Interviewer: How does an antibody grip a site that combines a hydrophobic patch, an exposed stretch of backbone and a loop rich in acidic residues? That is the problem posed by this Knr4/Smi1-like domain-containing protein from Pseudomonadota.

The target sequence is: MTPEQFHEQIWKALKPINKEEFHAVASVPPTAEAVSFIETSTGIKIPEEFATFSMKTNGLCIMAKESVWPEAKLFDVAPAWTFHCGVVLLGIDTDDLPEWASILEAYKQLVERFEITDVLPLLTIYGDSNHVWGVRKDGAFVEVYDDEITVLDKEFTDVYSEEIEALMQRLNDMKKRVAARQK

The starting antibody Fv is: VH: EVQLVESGGALVQPGRSLRLSCAASGFLISMNIMHWVRQAPGKGLEWVSGIGPRKNKPGYADSVKGRFTISRDNAKNSLYLQVNSLRAEDTALYYCVKLDWVVNLDDFELEKKAYWGQGTLVTVSS VL: DIVMTQFPLSLPVTPGEPASISCRSSQSLRYSEGINRLDWYLQKPGQSPQLLIYLASNRKSGVPDRFSGSGSGTDFTLKISRVEAEDVGVYYCMQYLTNYTFGQGTRLEIK

The predicted pose of the binder on its target:
Amino acid sequence: MTPEQFHEQIWKALKPINKEEFHAVASVPPTAEAVSFIETSTGIKIPEEFATFSMKTNGLCIMAKESVWPEAKLFDVAPAWTFHCGVVLLGIDTDDLPEWASILEAYKQLVERFEITDVLPLLTIYGDSNHVWGVRKDGAFVEVYDDEITVLDKEFTDVYSEEIEALMQRLNDMKKRVAARQK
Amino acid sequence: EVQLVESGGALVQPGRSLRLSCAASGFLISMNIMHWVRQAPGKGLEWVSGIGPRKNKPGYADSVKGRFTISRDNAKNSLYLQVNSLRAEDTALYYCVKLDWVVNLDDFELEKKAYWGQGTLVTVSS
Amino acid sequence: DIVMTQFPLSLPVTPGEPASISCRSSQSLRYSEGINRLDWYLQKPGQSPQLLIYLASNRKSGVPDRFSGSGSGTDFTLKISRVEAEDVGVYYCMQYLTNYTFGQGTRLEIK
């Protein structure tokens, strides 16, 4: 996939989003040194299309607006998915990038928790610390759930589109549950 | 909608302390860079302190370092400024400020947005 | 702290004429290639400051195209191609490379 195709597919995935319900945030473009630091620190090359995208739109997070995401207190026991209110393209460190959106911090968590050293995380769900998608050192696109690595036979951008759709569906499901409970 | 509501400003004598608060709504304070900026009557803007989303590493202007402490409470979605050993030159309107980097979904362009509260007045007078 | 120096501090302008405001920093504000961490704000009388220009040269959406920012390193300029009555106020540059620092402000007034 070319950098241009990657950019177009990410933007296409976001077209269905209701801007009254979701917003997009990002960080400033990173330095070339910060990109190189990831590669030297991990021994894993960042895919060119992802790096090129990040040089324009770094750490893109699609988040549900606080005004529409139901509060956890409206449930007797808040299910885990009530916290999964965003889809995060992990970013290259800048002073403005939060740690929960950082490629390097997510990598450190894989190493510390699971001793996984050969996967560079690139995509996660906000609030889901056990689930990432990324690139393995051999170039394979992988999904990591807890300590289990699965090689995926689909494009990164297809997974992104699926997770954006799932995010919108999670909001709709929460709204239905809240309405039913309050009756 | 983003709202920032400051409180805690008062008339106090030199050497006293105050705690300024900023109640935030419409966003998560933990995910954002937050600042205090002050403006003495008839004077320019002065950055006082800031706290970013990374591991609570706050910054301070030299004029307040050692006397002021910025903090946040993510559970209450609130920003604080503890202002100690107040001096006459600390008299100012204190603003809570949010600085965002957002992506406009219509054209996919990065934008910066700045939100300012109404301010809370601190007056330090004998 | 990085010191930000604006000039002039007072700028009377005839309506329809250009205006130019300079900002100099005590250190380079270059963060990365082509990225300088400097913003321009306008505080209109009785209002909170509003962002005009970010990263030295990017106009915030909704800001008229008669405003432009330029410069790099230590020297930055805000230009207004044709001053209008609504442009009256105090203009501040602000660095955010290391902590944050405002310039002293430039008061733009109509002659």

Designer: All structures and outcomes here are computed rather than measured. Numbering runs sequentially along each chain; H: and L: mark the antibody's heavy and light chains, and unprefixed residues are the target's.

In the starting model, CDR-H3 pairs its backbone with the target's A24 and A26 and sets hydrophobic side chains against the helix carrying W11 and L14. CDR-H1, CDR-H2 and CDR-L1 gather around the acidic loop from D93 to W100.

Interviewer: What does H:L105V do in CDR-H3?

Designer: The modelled interface deteriorates sharply. The leucine lies against L14, K19 and A24, whereas valine reaches only K19, and nearby H:F108 loses F53 and L60. Valine is shorter and branches close to the backbone, so it probably cannot fill this space or support the neighbouring packing.

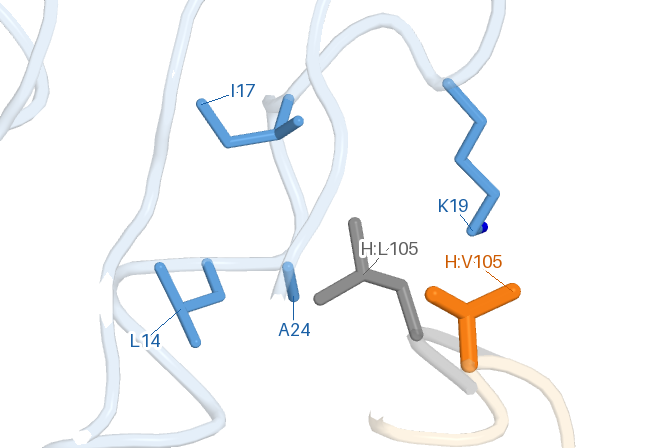
H:L105V near the target's L14, K19 and A24, with the old side chain gray, the new one orange and target residues blue. In every panel, a dashed line is a polar contact in that particular model; only those that persist from model to model count as bonds in the text.

Interviewer: And H:L110K, further along that loop?

Designer: It is a poorer predicted binder than the starting design, which remains the running best. The leucine only grazes A26 through P29, while lysine hydrogen-bonds to the backbone of K56. H:P53 gains contact with D96, but H:M31 loses Y126 and H:W101 loses its hydrogen bond to D96. A charge may sit badly beside this largely nonpolar stretch.

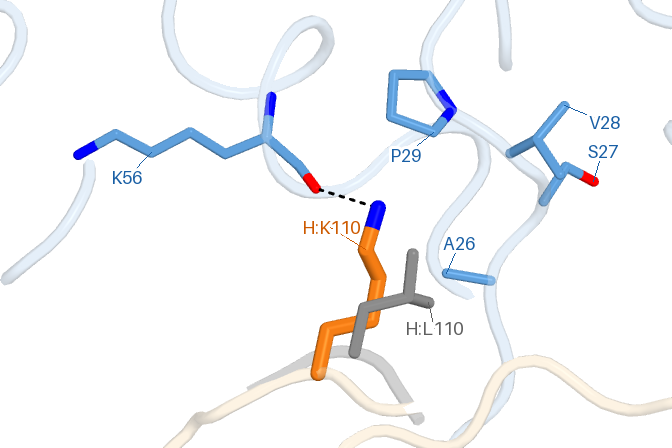
H:L110K with the target's A26 through P29 and K56.

Interviewer: How does H:F108H/H:E109W fare?

Designer: Predicted binding is about the same. The phenylalanine nestles among H7, W11, L14, F53 and L60; the smaller, more polar histidine keeps only W11. The glutamate brushes K56, and the tryptophan finds no lasting partner. H:L105 also loses L14, while H:V103 gains W11 and H:L110 gains A26 and V28. Those gains may compensate, but the two edits cannot be judged separately.

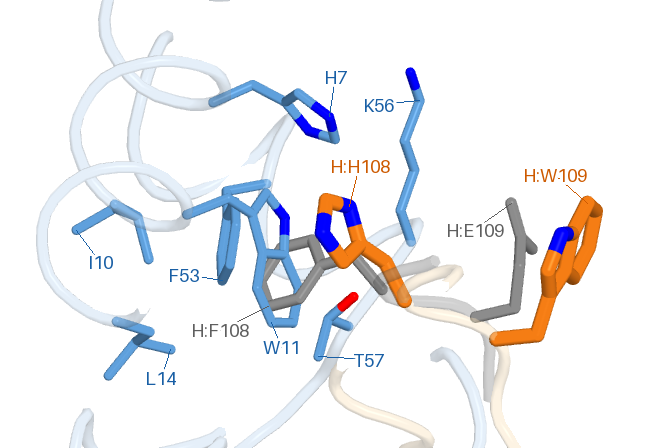
H:F108H/H:E109W with the target's H7, W11, L14, F53 and K56.

Interviewer: What about H:R54K in CDR-H2?

Designer: The variant is level with the running best by the score. Arginine forms a salt bridge with D93, hydrogen-bonds to the L97 backbone and rests against L97 and E99. Lysine trades all that for a hydrogen bond to the T94 backbone. Perhaps a positive charge near this acidic loop matters more than its exact partners.

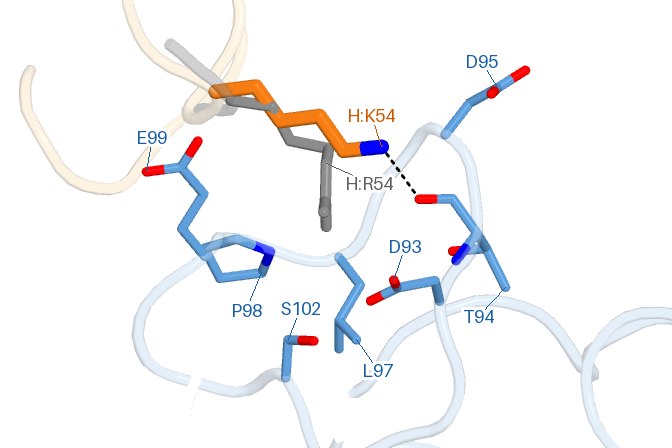
H:R54K beside the target's D93, T94, L97 and E99.

Interviewer: What happens with H:L110G/L:Y31P?

Designer: This is expected to be a far weaker binder. Beforehand, the leucine skims A26 through P29 and the CDR-L1 tyrosine leans on T31; afterwards, the model cannot place the antibody reliably, so there are no new contacts to read. Glycine loosens a backbone and proline restricts it, and either could disturb its loop.

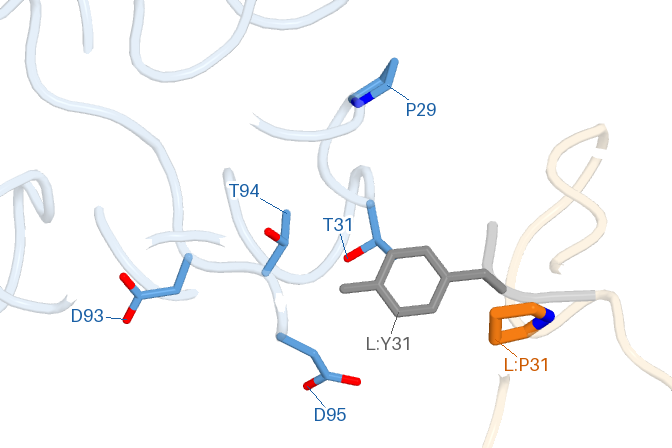
L:Y31P, laid onto the earlier design's pose, near the target's P29, T31 and D93 through D95.

Interviewer: Does H:D107E change anything?

Designer: The modelled interface is essentially unchanged. Both residues make only glancing contact with W11. The charge is preserved, and an extra methylene seems to matter little at this edge of CDR-H3.

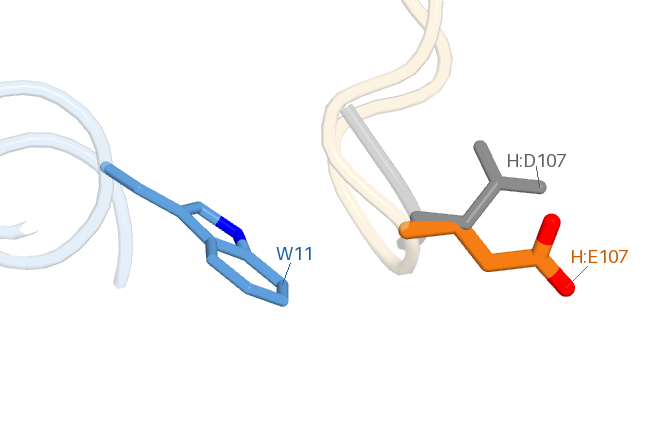
H:D107E next to the target's W11.

Interviewer: And L:S32N in CDR-L1?

Designer: It is neither a better nor a poorer predicted binder. Asparagine keeps serine's contact with T31 and adds a hydrogen bond to the P30 backbone. Meanwhile, H:F27 loses its backbone hydrogen bond to E66, so gain and loss may cancel.

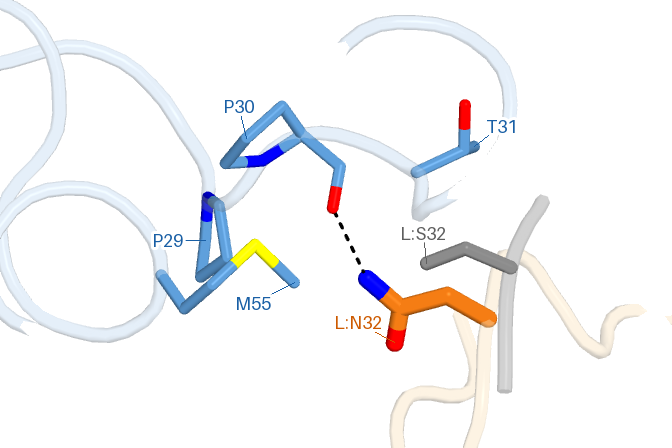
L:S32N with the target's P29, P30 and T31.

Interviewer: What comes of H:K55H?

Designer: Predicted binding holds steady. This CDR-H2 lysine hardly reaches E99, and histidine has no consistent target contact. Its charge apparently contributes little, despite the acid nearby.

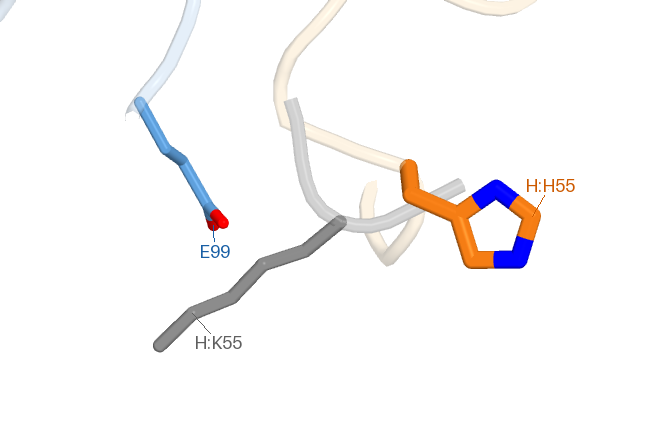
H:K55H near the target's E99.

Interviewer: How about H:I33P in CDR-H1?

Designer: By the score, it is on a par with the running best. Isoleucine sits against D96, and proline gives that up. H:L105 and H:F108 both lose L14, and H:F108 loses H7 too, while H:V103 gains W11. The contacts do not explain why this costs so little.

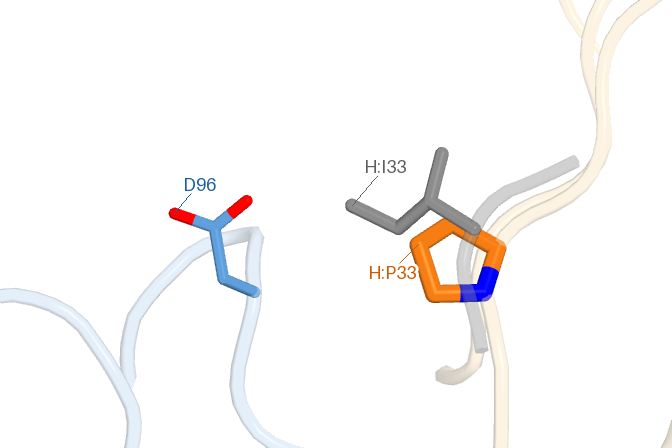
H:I33P beside the target's D96.

Interviewer: What is the result of H:V102L/L:S32D?

Designer: Predicted binding is weaker. In CDR-H3, valine lightly touches A24 through A26, and leucine just A24 and V25, while H:F108 loses L60. The aspartate keeps serine's T31 contact but brings a negative charge close to E33. Since the similarly sized, neutral asparagine is tolerated there, repulsion is a plausible cause, although the leucine may contribute.

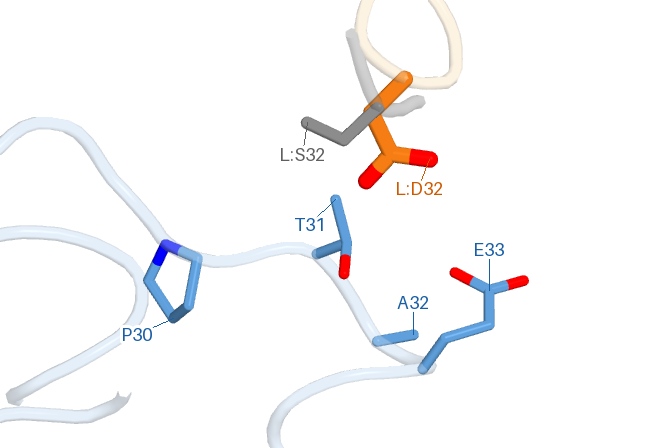
L:S32D with the target's P30, T31 and E33.

Interviewer: And H:W101I/L:Y31H?

Designer: The variant is inferior by the score. The CDR-H3 tryptophan pairs its backbone with A26, lies against V28 and D96, and hydrogen-bonds to D96. Isoleucine keeps the backbone pairing and touches A26 and V28, but loses D96. Histidine swaps tyrosine's T31 contact for a hydrogen bond to the P29 backbone, and L:S32 loses T31 too. Both positions shrink, so reduced packing at either could be responsible.

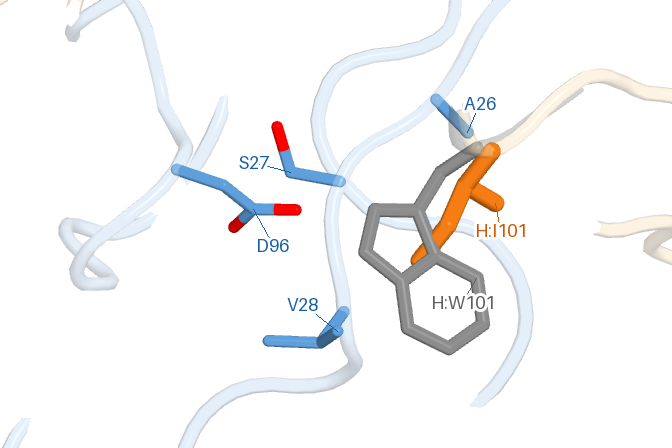
H:W101I with the target's A26, V28 and D96.

Interviewer: What about H:W101F/L:Y31W?

Designer: The modelled interface improves, and this becomes the running best. Phenylalanine retains the A26 pairing and the V28 contact while giving up D96, so that hydrogen bond looks dispensable. The light-chain tryptophan keeps tyrosine's hold on T31 and also hydrogen-bonds to the P29 backbone. Elsewhere, H:P53 meets D96, H:L110 settles against P29 and H:R54 gains a salt bridge with E105.

Histidine makes the same P29 bond in a poorer variant, so that bond alone is not enough. Flat rings of suitable size may fit both positions well, but neither edit can be credited individually.

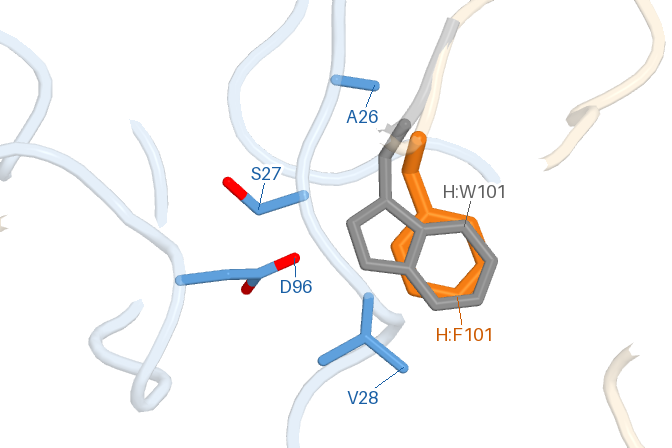
H:W101F with the target's A26, V28 and D96.

Interviewer: With those edits carried forward, what does H:M31D do?

Designer: It is expected to be a stronger binder and takes over as the running best. The CDR-H1 methionine simply rests against W100; aspartate keeps that contact and adds a hydrogen bond. A carboxylate is a good acceptor for an indole NH, which may explain the gain, even though H:R54 loses its packing against L97 and its E105 salt bridge.

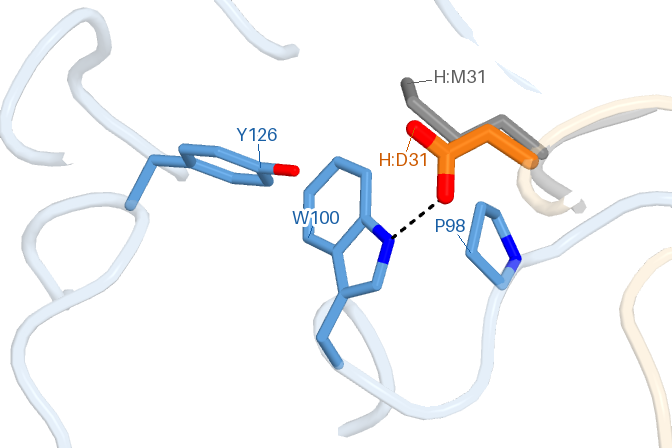
H:M31D near the target's P98, W100 and Y126.

Interviewer: On that background, how does L:I35V fare?

Designer: Predicted binding stays much the same, so the edit is not kept. Isoleucine skirts P29, and valine sits more firmly against it. Either branched hydrophobic residue seems adequate at this CDR-L1 position.

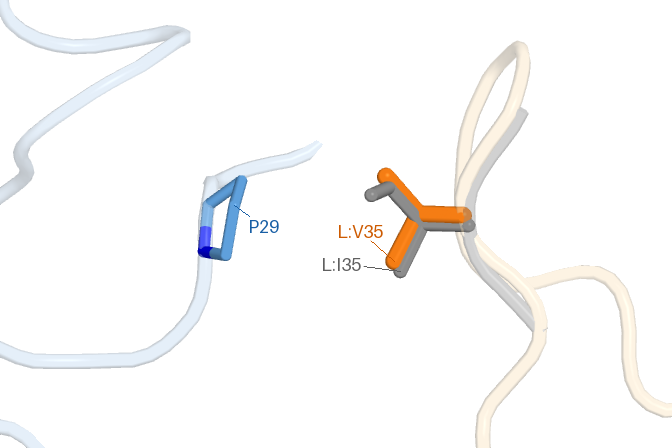
L:I35V beside the target's P29.

Interviewer: And H:K55P?

Designer: The modelled interface neither improves nor deteriorates, and the running best stands. In this design, the lysine lies against E99 and makes a backbone hydrogen bond to it. Proline, which has no backbone NH, loses the bond but keeps the contact. As with histidine, the position appears permissive.

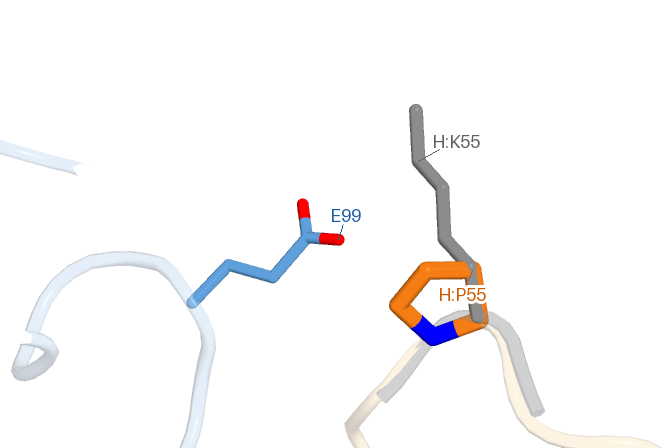
H:K55P next to the target's E99.

Interviewer: Which design comes out best overall?

Designer: The one carrying H:M31D/H:W101F/L:Y31W. It is a far better predicted binder than the start, and its interface is modelled with confidence.

Its sequence is: VH: EVQLVESGGALVQPGRSLRLSCAASGFLISDNIMHWVRQAPGKGLEWVSGIGPRKNKPGYADSVKGRFTISRDNAKNSLYLQVNSLRAEDTALYYCVKLDFVVNLDDFELEKKAYWGQGTLVTVSS VL: DIVMTQFPLSLPVTPGEPASISCRSSQSLRWSEGINRLDWYLQKPGQSPQLLIYLASNRKSGVPDRFSGSGSGTDFTLKISRVEAEDVGVYYCMQYLTNYTFGQGTRLEIK

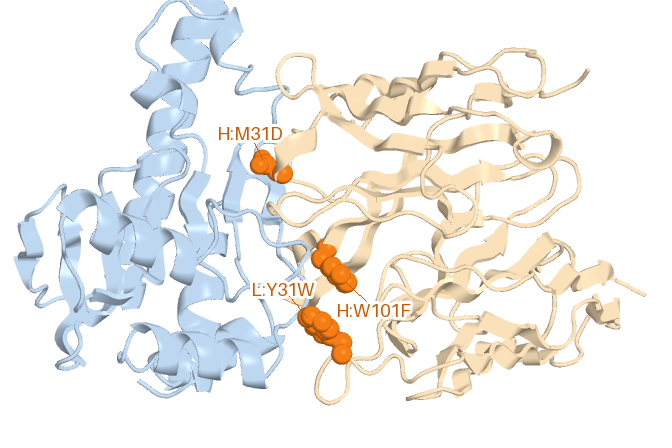
The whole final complex, with the target pale blue, the binder pale orange and the side chains that differ from the start as orange spheres.

Interviewer: So what does this target want from a binder?

Designer: The predictions favor a CDR-H3 that pairs its backbone with A24 and A26, through H:V103 and H:F101, and covers the hydrophobic patch. Leucine at H:105, reaching L14, K19 and A24, is the clearest side-chain preference. H:F108 fills the space around W11 and F53, though histidine is tolerated in a double edit, and H:D106 forms a salt bridge with K19.

They also favor phenylalanine at H:101 together with tryptophan at L:31, covering V28, P29 and T31, and a hydrogen-bond acceptor at H:31 facing W100. Positive residues at H:54 and L:37 complement the acidic loop, with lysine serving about as well as arginine at H:54. There is some latitude at H:33, H:55, H:107 and L:35.

They disfavor shortening H:105 to valine or putting lysine at H:110. On the less certain evidence of double edits, they also argue against an acid at L:32 near E33, smaller residues at H:101 and L:31 together, and glycine at H:110 combined with proline at L:31.